Engineer: What surface of the target does this minibinder cover?

Analyst: On PduH from Streptococcus, it covers the N-terminal segment and a neighbouring patch of loops, strands and helix. The structures and binding outcomes here are all predictions, with no measurements behind them.

Engineer: The target sequence is: MPMFYQATKPVILIYKLGKVPEDKLTQLELGMEEEGIPFLKETIELSSESIVSLAHQAAQTSPLSVGLAINEREIVLHYRNLQTEQFFYRLSDYPNQSNRSLRILGTNAAKLVKGTPLIQDSALETSF

The starting binder, 76 residues long, is: DELEELYQELLQIEDDQEYAAKFLEFPFIFWEEADNAEEITDEDERKFNMLMELLEEYFKHFDNLIKEIIKEQFGE

Predicted starting complex, target first:
């Protein structure tokens, strides 16, 4: 399989930075899996960029224009055609949030891809 | 061929949401078949070109849908 085929694979892209609790990452992934939208994770070893900026870069790189970035404290969901500060959702302090909120964030990433109504959750902060 | 049928179906869809939902079936079928192949055939290249054409059209529909979601659910 040529590498350029892999670069065009229609997936939600997740940039992973630092040590991420796998149980929480799994809940996020289950949200996307339950909606039937494929994703690809990419580990970023070091970066001075904000998690919001990394999420936007993931969205700009994703063929589906939807991306996430996750570090040890926050998860951000973003869309390609917004300004960097205009993230869709931020889940702060996610290791202490319910698994339901993690699952809903993943579901919302998939729903963005489908263009269907998003699920409200009080833990999810928006920039709008 | 399943991919060819899907391609022809997508060419007839004008509704943004309908197109986006249906489009997502194409890459699943394509990549499942391609991931199991050891070499790229002329047929695989043809199907990839179909995918790229549909993806360009998907971006137009998708951007419209995202703008509508922002307006309706976030009050922008």
């Amino acid at each position: 399989m040529p590498m350029f085929y892999q670069a065009t694979k229609p997936v939600i892209l997740i940039y992973k930075l630092g040590k991420v609790p796998e149980d929480k990452l799994t809940q996020l992934e289950l949200g996307m899996e339950e909606e039937g939208i494929p994703f690809l994770k990419e580990t970023i070893e070091l970066s001075s960029e904000s998690i919001v900026s990394l999420a936007h870069q993931a969205a700009q790189t994703s063929p589906l224009s939807v991306g996430l970035a996750i570090n040890e404290r926050e998860i951000v969901l973003h869309y390609r055609n917004l300004q960097t500060e205009q993230f869709f959702y931020r889940l702060s302090d996610y290791p202490n949030q319910s698994n339901r909120s993690l699952r809903i964030l993943g579901t919302n990433a998939a729903k963005l891809v489908k263009g269907t109504p998003l699920i409200q959750d009080s833990a999810l902060e928006t920039s709008f | 061929d399943e991919l060819e049928e899907l391609y022809q179906e997508l060419l007839q869809i004008e509704d943004d949401q309908e197109y986006a939902a249906k489009f997502l079936e194409f890459p699943f079928i394509f990549w499942e078949e391609a991931d199991n192949a050891e070499e790229i055939t002329d047929e695989d290249e043809r199907k990839f070109n179909m995918l790229m054409e549909l993806l360009e059209e998907y971006f137009k529909h998708f951007d419209n849908l995202i703008k509508e979601i922002i307006k309706e659910q976030f009050g922008e």

What does the binder substitution Leu51Tyr do?

Analyst: Predicted binding is improved. Leu51, in helix 3, has no steady target contact, whereas tyrosine rests against target Thr8 and hydrogen-bonds to its backbone. Its reach and hydroxyl probably explain the gain. Tyr51 joins the running best, on which each round builds.

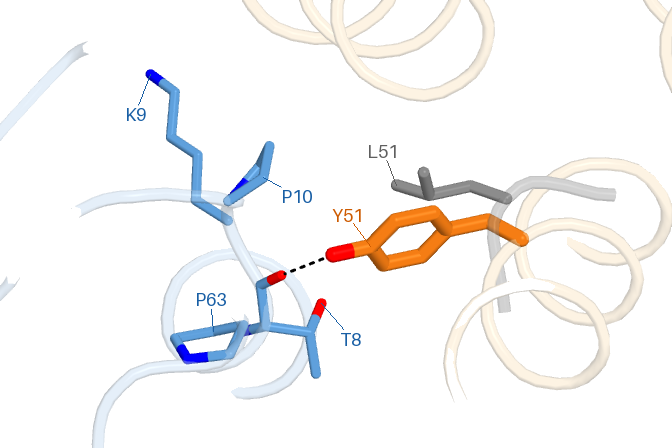
Leu51Tyr, with the old side chain gray, the new one orange, and target Thr8, Lys9, Pro10 and Pro63 blue. These views use one predicted model apiece and draw its polar contacts as dashes; some don't hold up in repeat predictions, and the text doesn't count them.

Engineer: What about Leu24Met, in helix 2?

Analyst: It ranks about the same. Leucine touches target Val113, while methionine lies against target Pro10, Ile37, Pro38 and Leu64. Binder Gln17 also loses its hydrogen bond to the backbone of target Lys114, so gains and losses may cancel. Leu24 stays.

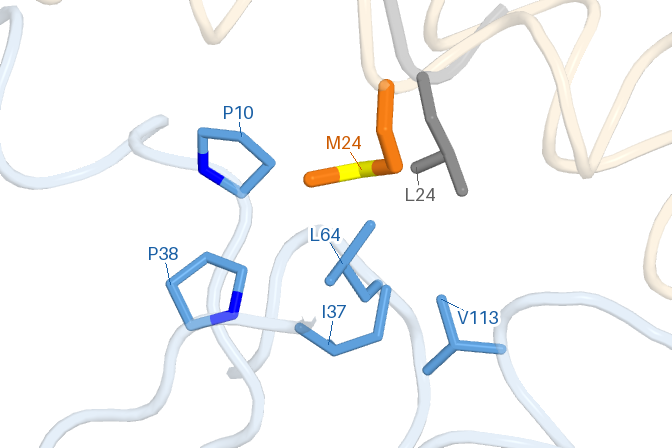
Leu24Met with target Pro10, Ile37, Pro38, Leu64 and Val113.

Engineer: And Phe74Trp, near the end of helix 3?

Analyst: Predicted binding is essentially unchanged. Both rings meet target Phe88, Tyr89, Thr126 and Phe128, but tryptophan gives up Leu118. Nearby binder residues lose some packing as binder Gln73 gains a hydrogen bond to target Gln120. The larger ring seems to offer no net benefit, and Phe74 remains.

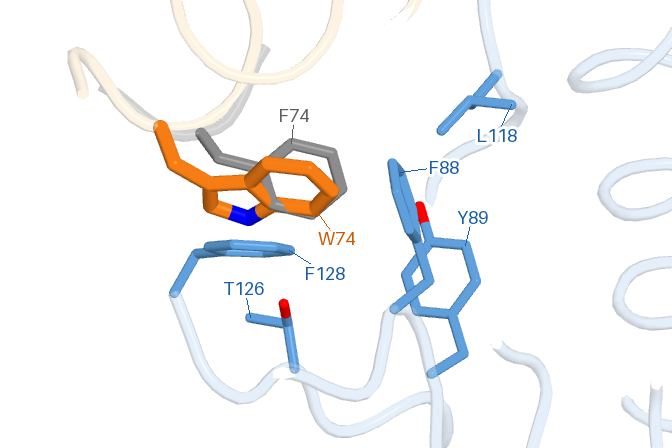
Phe74Trp with target Phe88, Tyr89, Leu118, Thr126 and Phe128.

Engineer: How do Tyr51Lys and Met52Thr fare together?

Analyst: Computed binding goes down. Both old side chains contact target Thr8, and neither replacement holds a steady contact. Losing that packing and the tyrosine's hydrogen bond is a likely cause, though the round cannot divide the blame. Neither is kept.

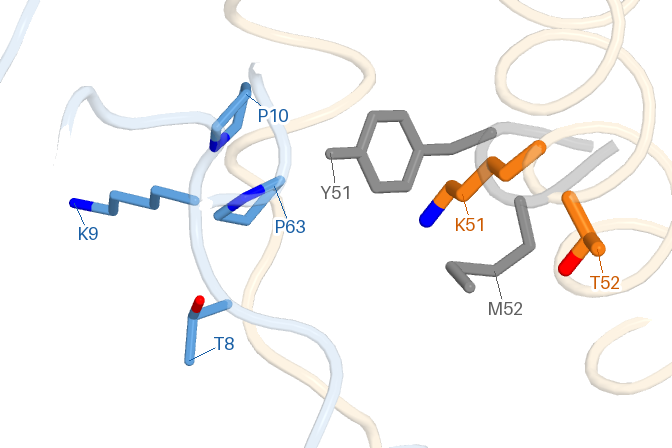
Tyr51Lys and Met52Thr with target Thr8, Lys9, Pro10 and Pro63.

Engineer: What happens with Asp35Trp in helix 2?

Analyst: It is a poorer predicted binder. Aspartate forms a salt bridge with target Lys9, which tryptophan exchanges for packing against target Met1, Gln6 and Lys9. Binder Trp31 meanwhile loses Met1 and Gln6. The charge pair appears more useful than the bulk, so Asp35 stays.

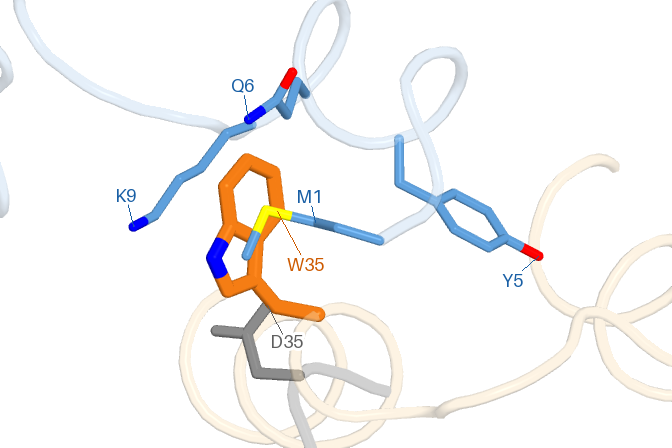
Asp35Trp with target Met1, Tyr5, Gln6 and Lys9.

Engineer: And Phe62Gln, midway along helix 3?

Analyst: Predicted binding is greatly improved. Phenylalanine sits against target Ser65, Val66, Tyr79, Leu112 and Val113. Glutamine keeps the Tyr79 contact and hydrogen-bonds to target Ser65 and the backbones of Leu64 and Leu112. Despite its hydrophobic side chains, this site evidently offers polar groups that an amide can satisfy and a phenyl ring cannot. Gln62 is carried forward.

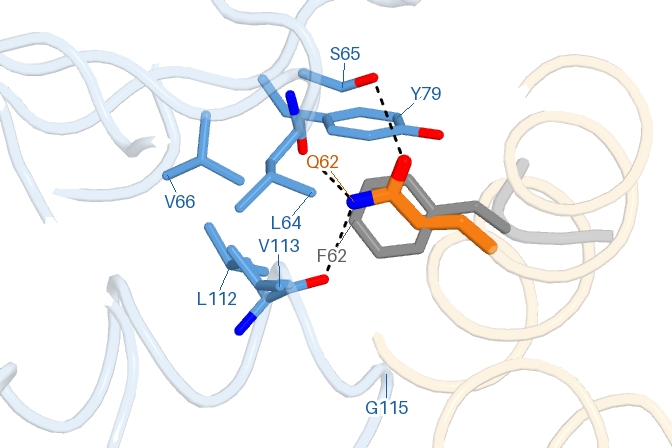
Phe62Gln with target Leu64, Ser65, Val66, Tyr79, Leu112 and Val113.

Engineer: What does Pro27Leu do in helix 2?

Analyst: Computed binding holds about level. Either residue touches target Pro10, so the longer side chain seems to add little. Elsewhere, the backbone of binder Asp44 gains a hydrogen bond to target Tyr5, and binder Phe48 loses target Thr8. The substitution is not kept.

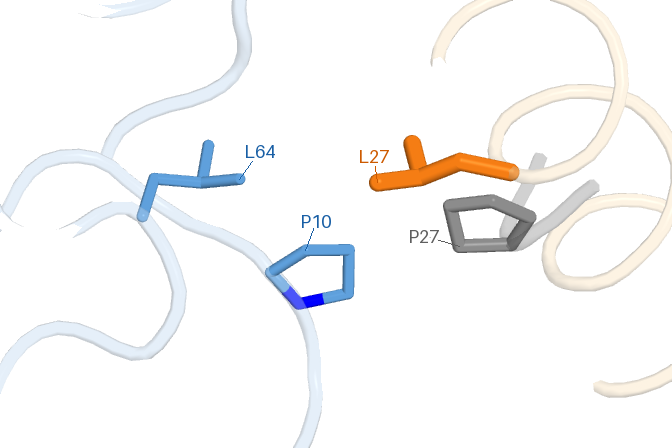
Pro27Leu with target Pro10 and Leu64.

Engineer: And Ala34Leu, further along that helix?

Analyst: The ranking is much the same. Alanine touches target Met1 and leucine touches target Tyr5 instead, apparently an even trade. Ala34 remains.

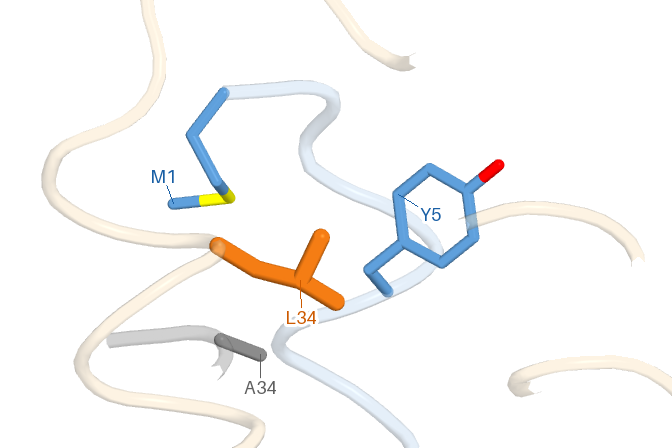
Ala34Leu with target Met1 and Tyr5.

Engineer: How about Tyr58Val in helix 3?

Analyst: Predicted binding is reduced. Tyrosine leans on target Leu64 and hydrogen-bonds to the backbone of target Val113. Valine makes neither contact, presumably because it is short and has no hydroxyl. The running best keeps Tyr58.

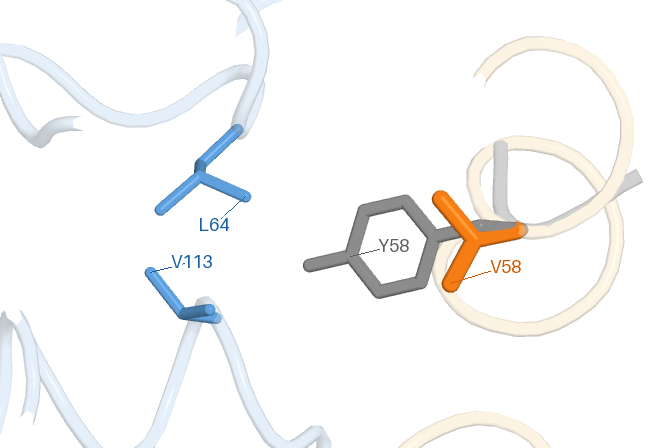
Tyr58Val with target Leu64 and Val113.

Engineer: What about Phe59Lys, next door?

Analyst: It ranks better. Both side chains contact target Pro63 and Arg80, and lysine puts a positive charge near that arginine, so its own contacts do not explain the result. The benefit may be indirect: binder Asp63 gains a salt bridge with Arg80, while binder Gln62 and the Asp63 backbone gain hydrogen bonds to target Tyr79. Lys59 enters the running best.

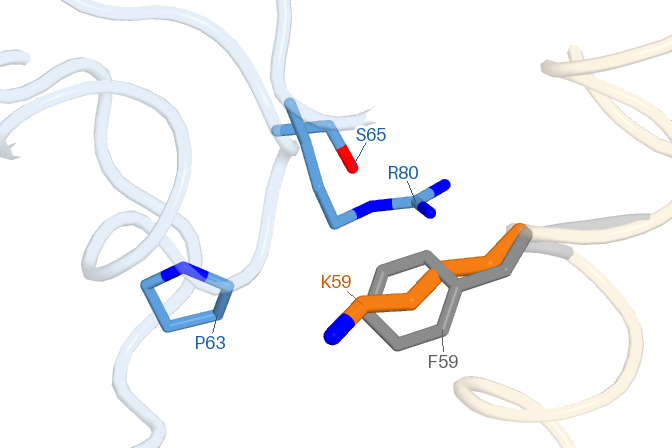
Phe59Lys with target Pro63, Ser65 and Arg80.

Engineer: How does Gln62Met compare?

Analyst: Computed binding falls. Methionine lies against target Tyr79 and Val113 but makes none of glutamine's hydrogen bonds. With phenylalanine also ranking below glutamine, polar bonding seems to matter more here than nonpolar filling. Gln62 stays.

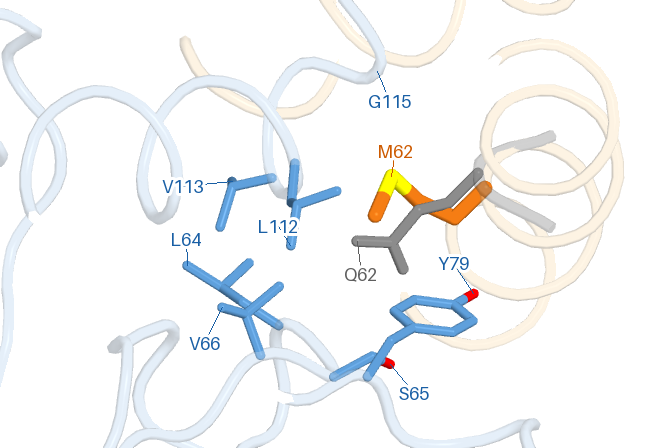
Gln62Met with target Leu64, Ser65, Tyr79, Leu112 and Val113.

Engineer: And Phe28Val in helix 2?

Analyst: Predicted binding is about the same. The ring covers target Pro10 and Pro38, while valine has no lasting contact, which suggests this packing contributes little. Phe28 is retained.

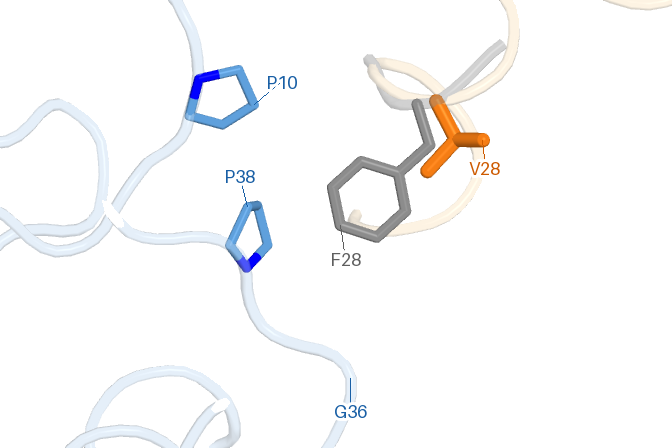
Phe28Val with target Pro10, Gly36 and Pro38.

Engineer: What does Phe48Ala do, early in helix 3?

Analyst: That design ranks worse. Alanine still touches target Phe4 and Tyr5 but loses Thr8, and binder Tyr51 loses both its packing and its hydrogen bond there. The phenyl ring may support its neighbour as well as covering the target, and it stays.

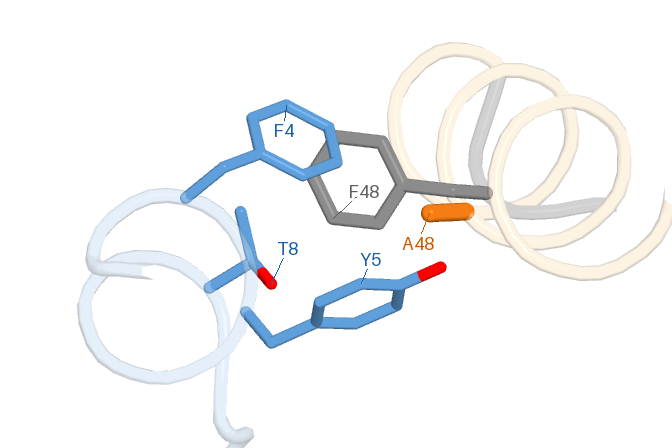
Phe48Ala with target Phe4, Tyr5 and Thr8.

Engineer: What about Asp63Thr with Ile70Phe, both in helix 3?

Analyst: The pair makes a poorer predicted binder. Threonine still hydrogen-bonds to target Tyr79 and Asn81, but the salt bridge to target Arg80 and the backbone bond to Tyr79 disappear, and binder Gln62 loses hold of Tyr79. Phe70 adds target Leu82 to isoleucine's partners, Phe88 and Phe128. The thinner polar network is a plausible cause, though neither substitution is isolated. Both are dropped.

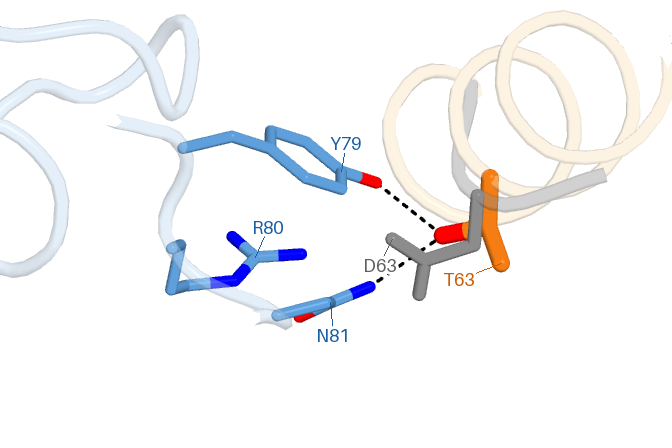
Asp63Thr with target Tyr79, Arg80 and Asn81.

Engineer: And Pro27Ala with Asp44Leu?

Analyst: Computed binding goes up. Alanine touches target Pro10 as proline does, and binder position 44, in helix 3, has no steady target contact before or after. Binder Phe28 picks up target Ile37, but the contacts hardly explain the gain. Both new residues favor helices, which might help, yet Pro27Leu alone makes no clear difference. Neither can take the credit, and both are carried forward.

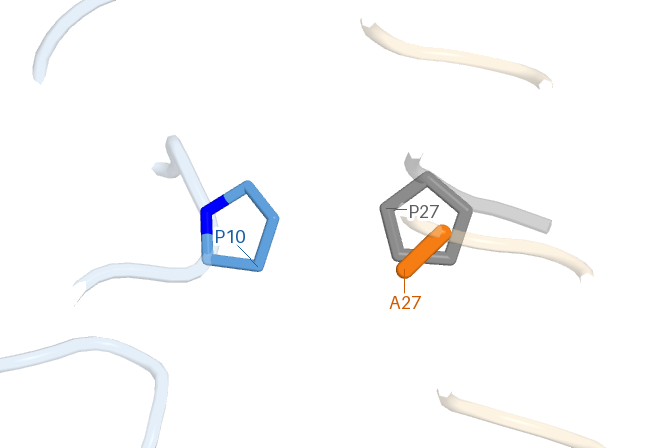
Pro27Ala with target Pro10.

Engineer: How does Ile70Arg fare?

Analyst: It leaves predicted binding effectively unchanged. Arginine keeps the contacts with target Phe88 and Phe128 and adds Leu82, its aliphatic stem perhaps standing in for isoleucine. Ile70 stays.

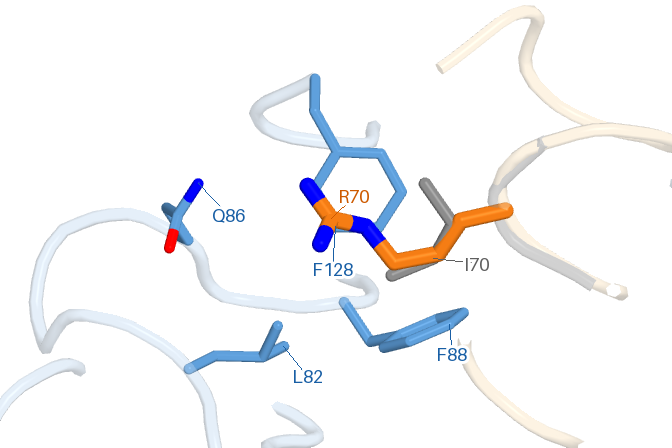
Ile70Arg with target Leu82, Gln86, Phe88 and Phe128.

Engineer: Which design ranks best overall?

Analyst: The one carrying Pro27Ala, Asp44Leu, Leu51Tyr, Phe59Lys and Phe62Gln. It ranks far better than the start, and its interface is predicted with confidence.

Its sequence is: DELEELYQELLQIEDDQEYAAKFLEFAFIFWEEADNAEEITDELERKFNMYMELLEEYKKHQDNLIKEIIKEQFGE

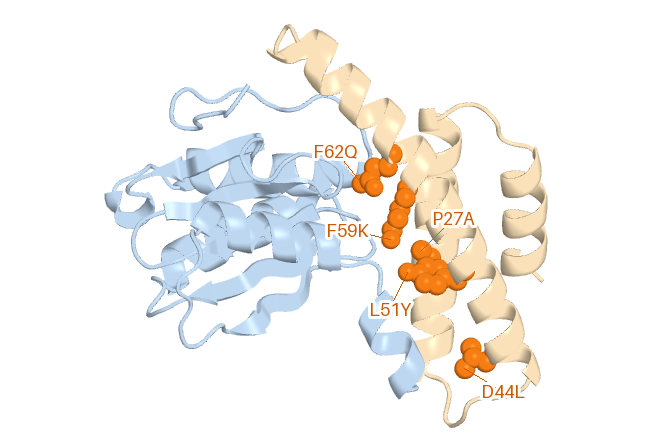
The whole final complex, with the target pale blue, the binder pale orange, and side chains that differ from the start as orange spheres.

Engineer: What does this target want from a binder?

Analyst: The predictions favor well-placed polar groups along helix 3. Foremost is glutamine at binder position 62, bonding to target Ser65, Tyr79 and nearby backbone. Tyrosines at binder positions 51 and 58 reach the target backbone at Thr8 and Val113, with binder Phe48 apparently supporting the former. Aspartate at binder position 35 pairs with target Lys9, and, on less direct evidence, aspartate at 63 suits target Arg80. Lysine is preferred to phenylalanine at binder position 59, and Ala27 and Leu44 are favored as a pair. Binder Ile66, Ile70 and Phe74 cover the hydrophobic patch around target Phe88.

The predictions argue against nonpolar residues at binder position 62, small ones at 48 or 58, replacing Tyr51 and Met52 together with polar residues that lose target Thr8, and trading salt bridges for packing. Extra bulk at binder positions 34, 70 or 74 brings no computed gain.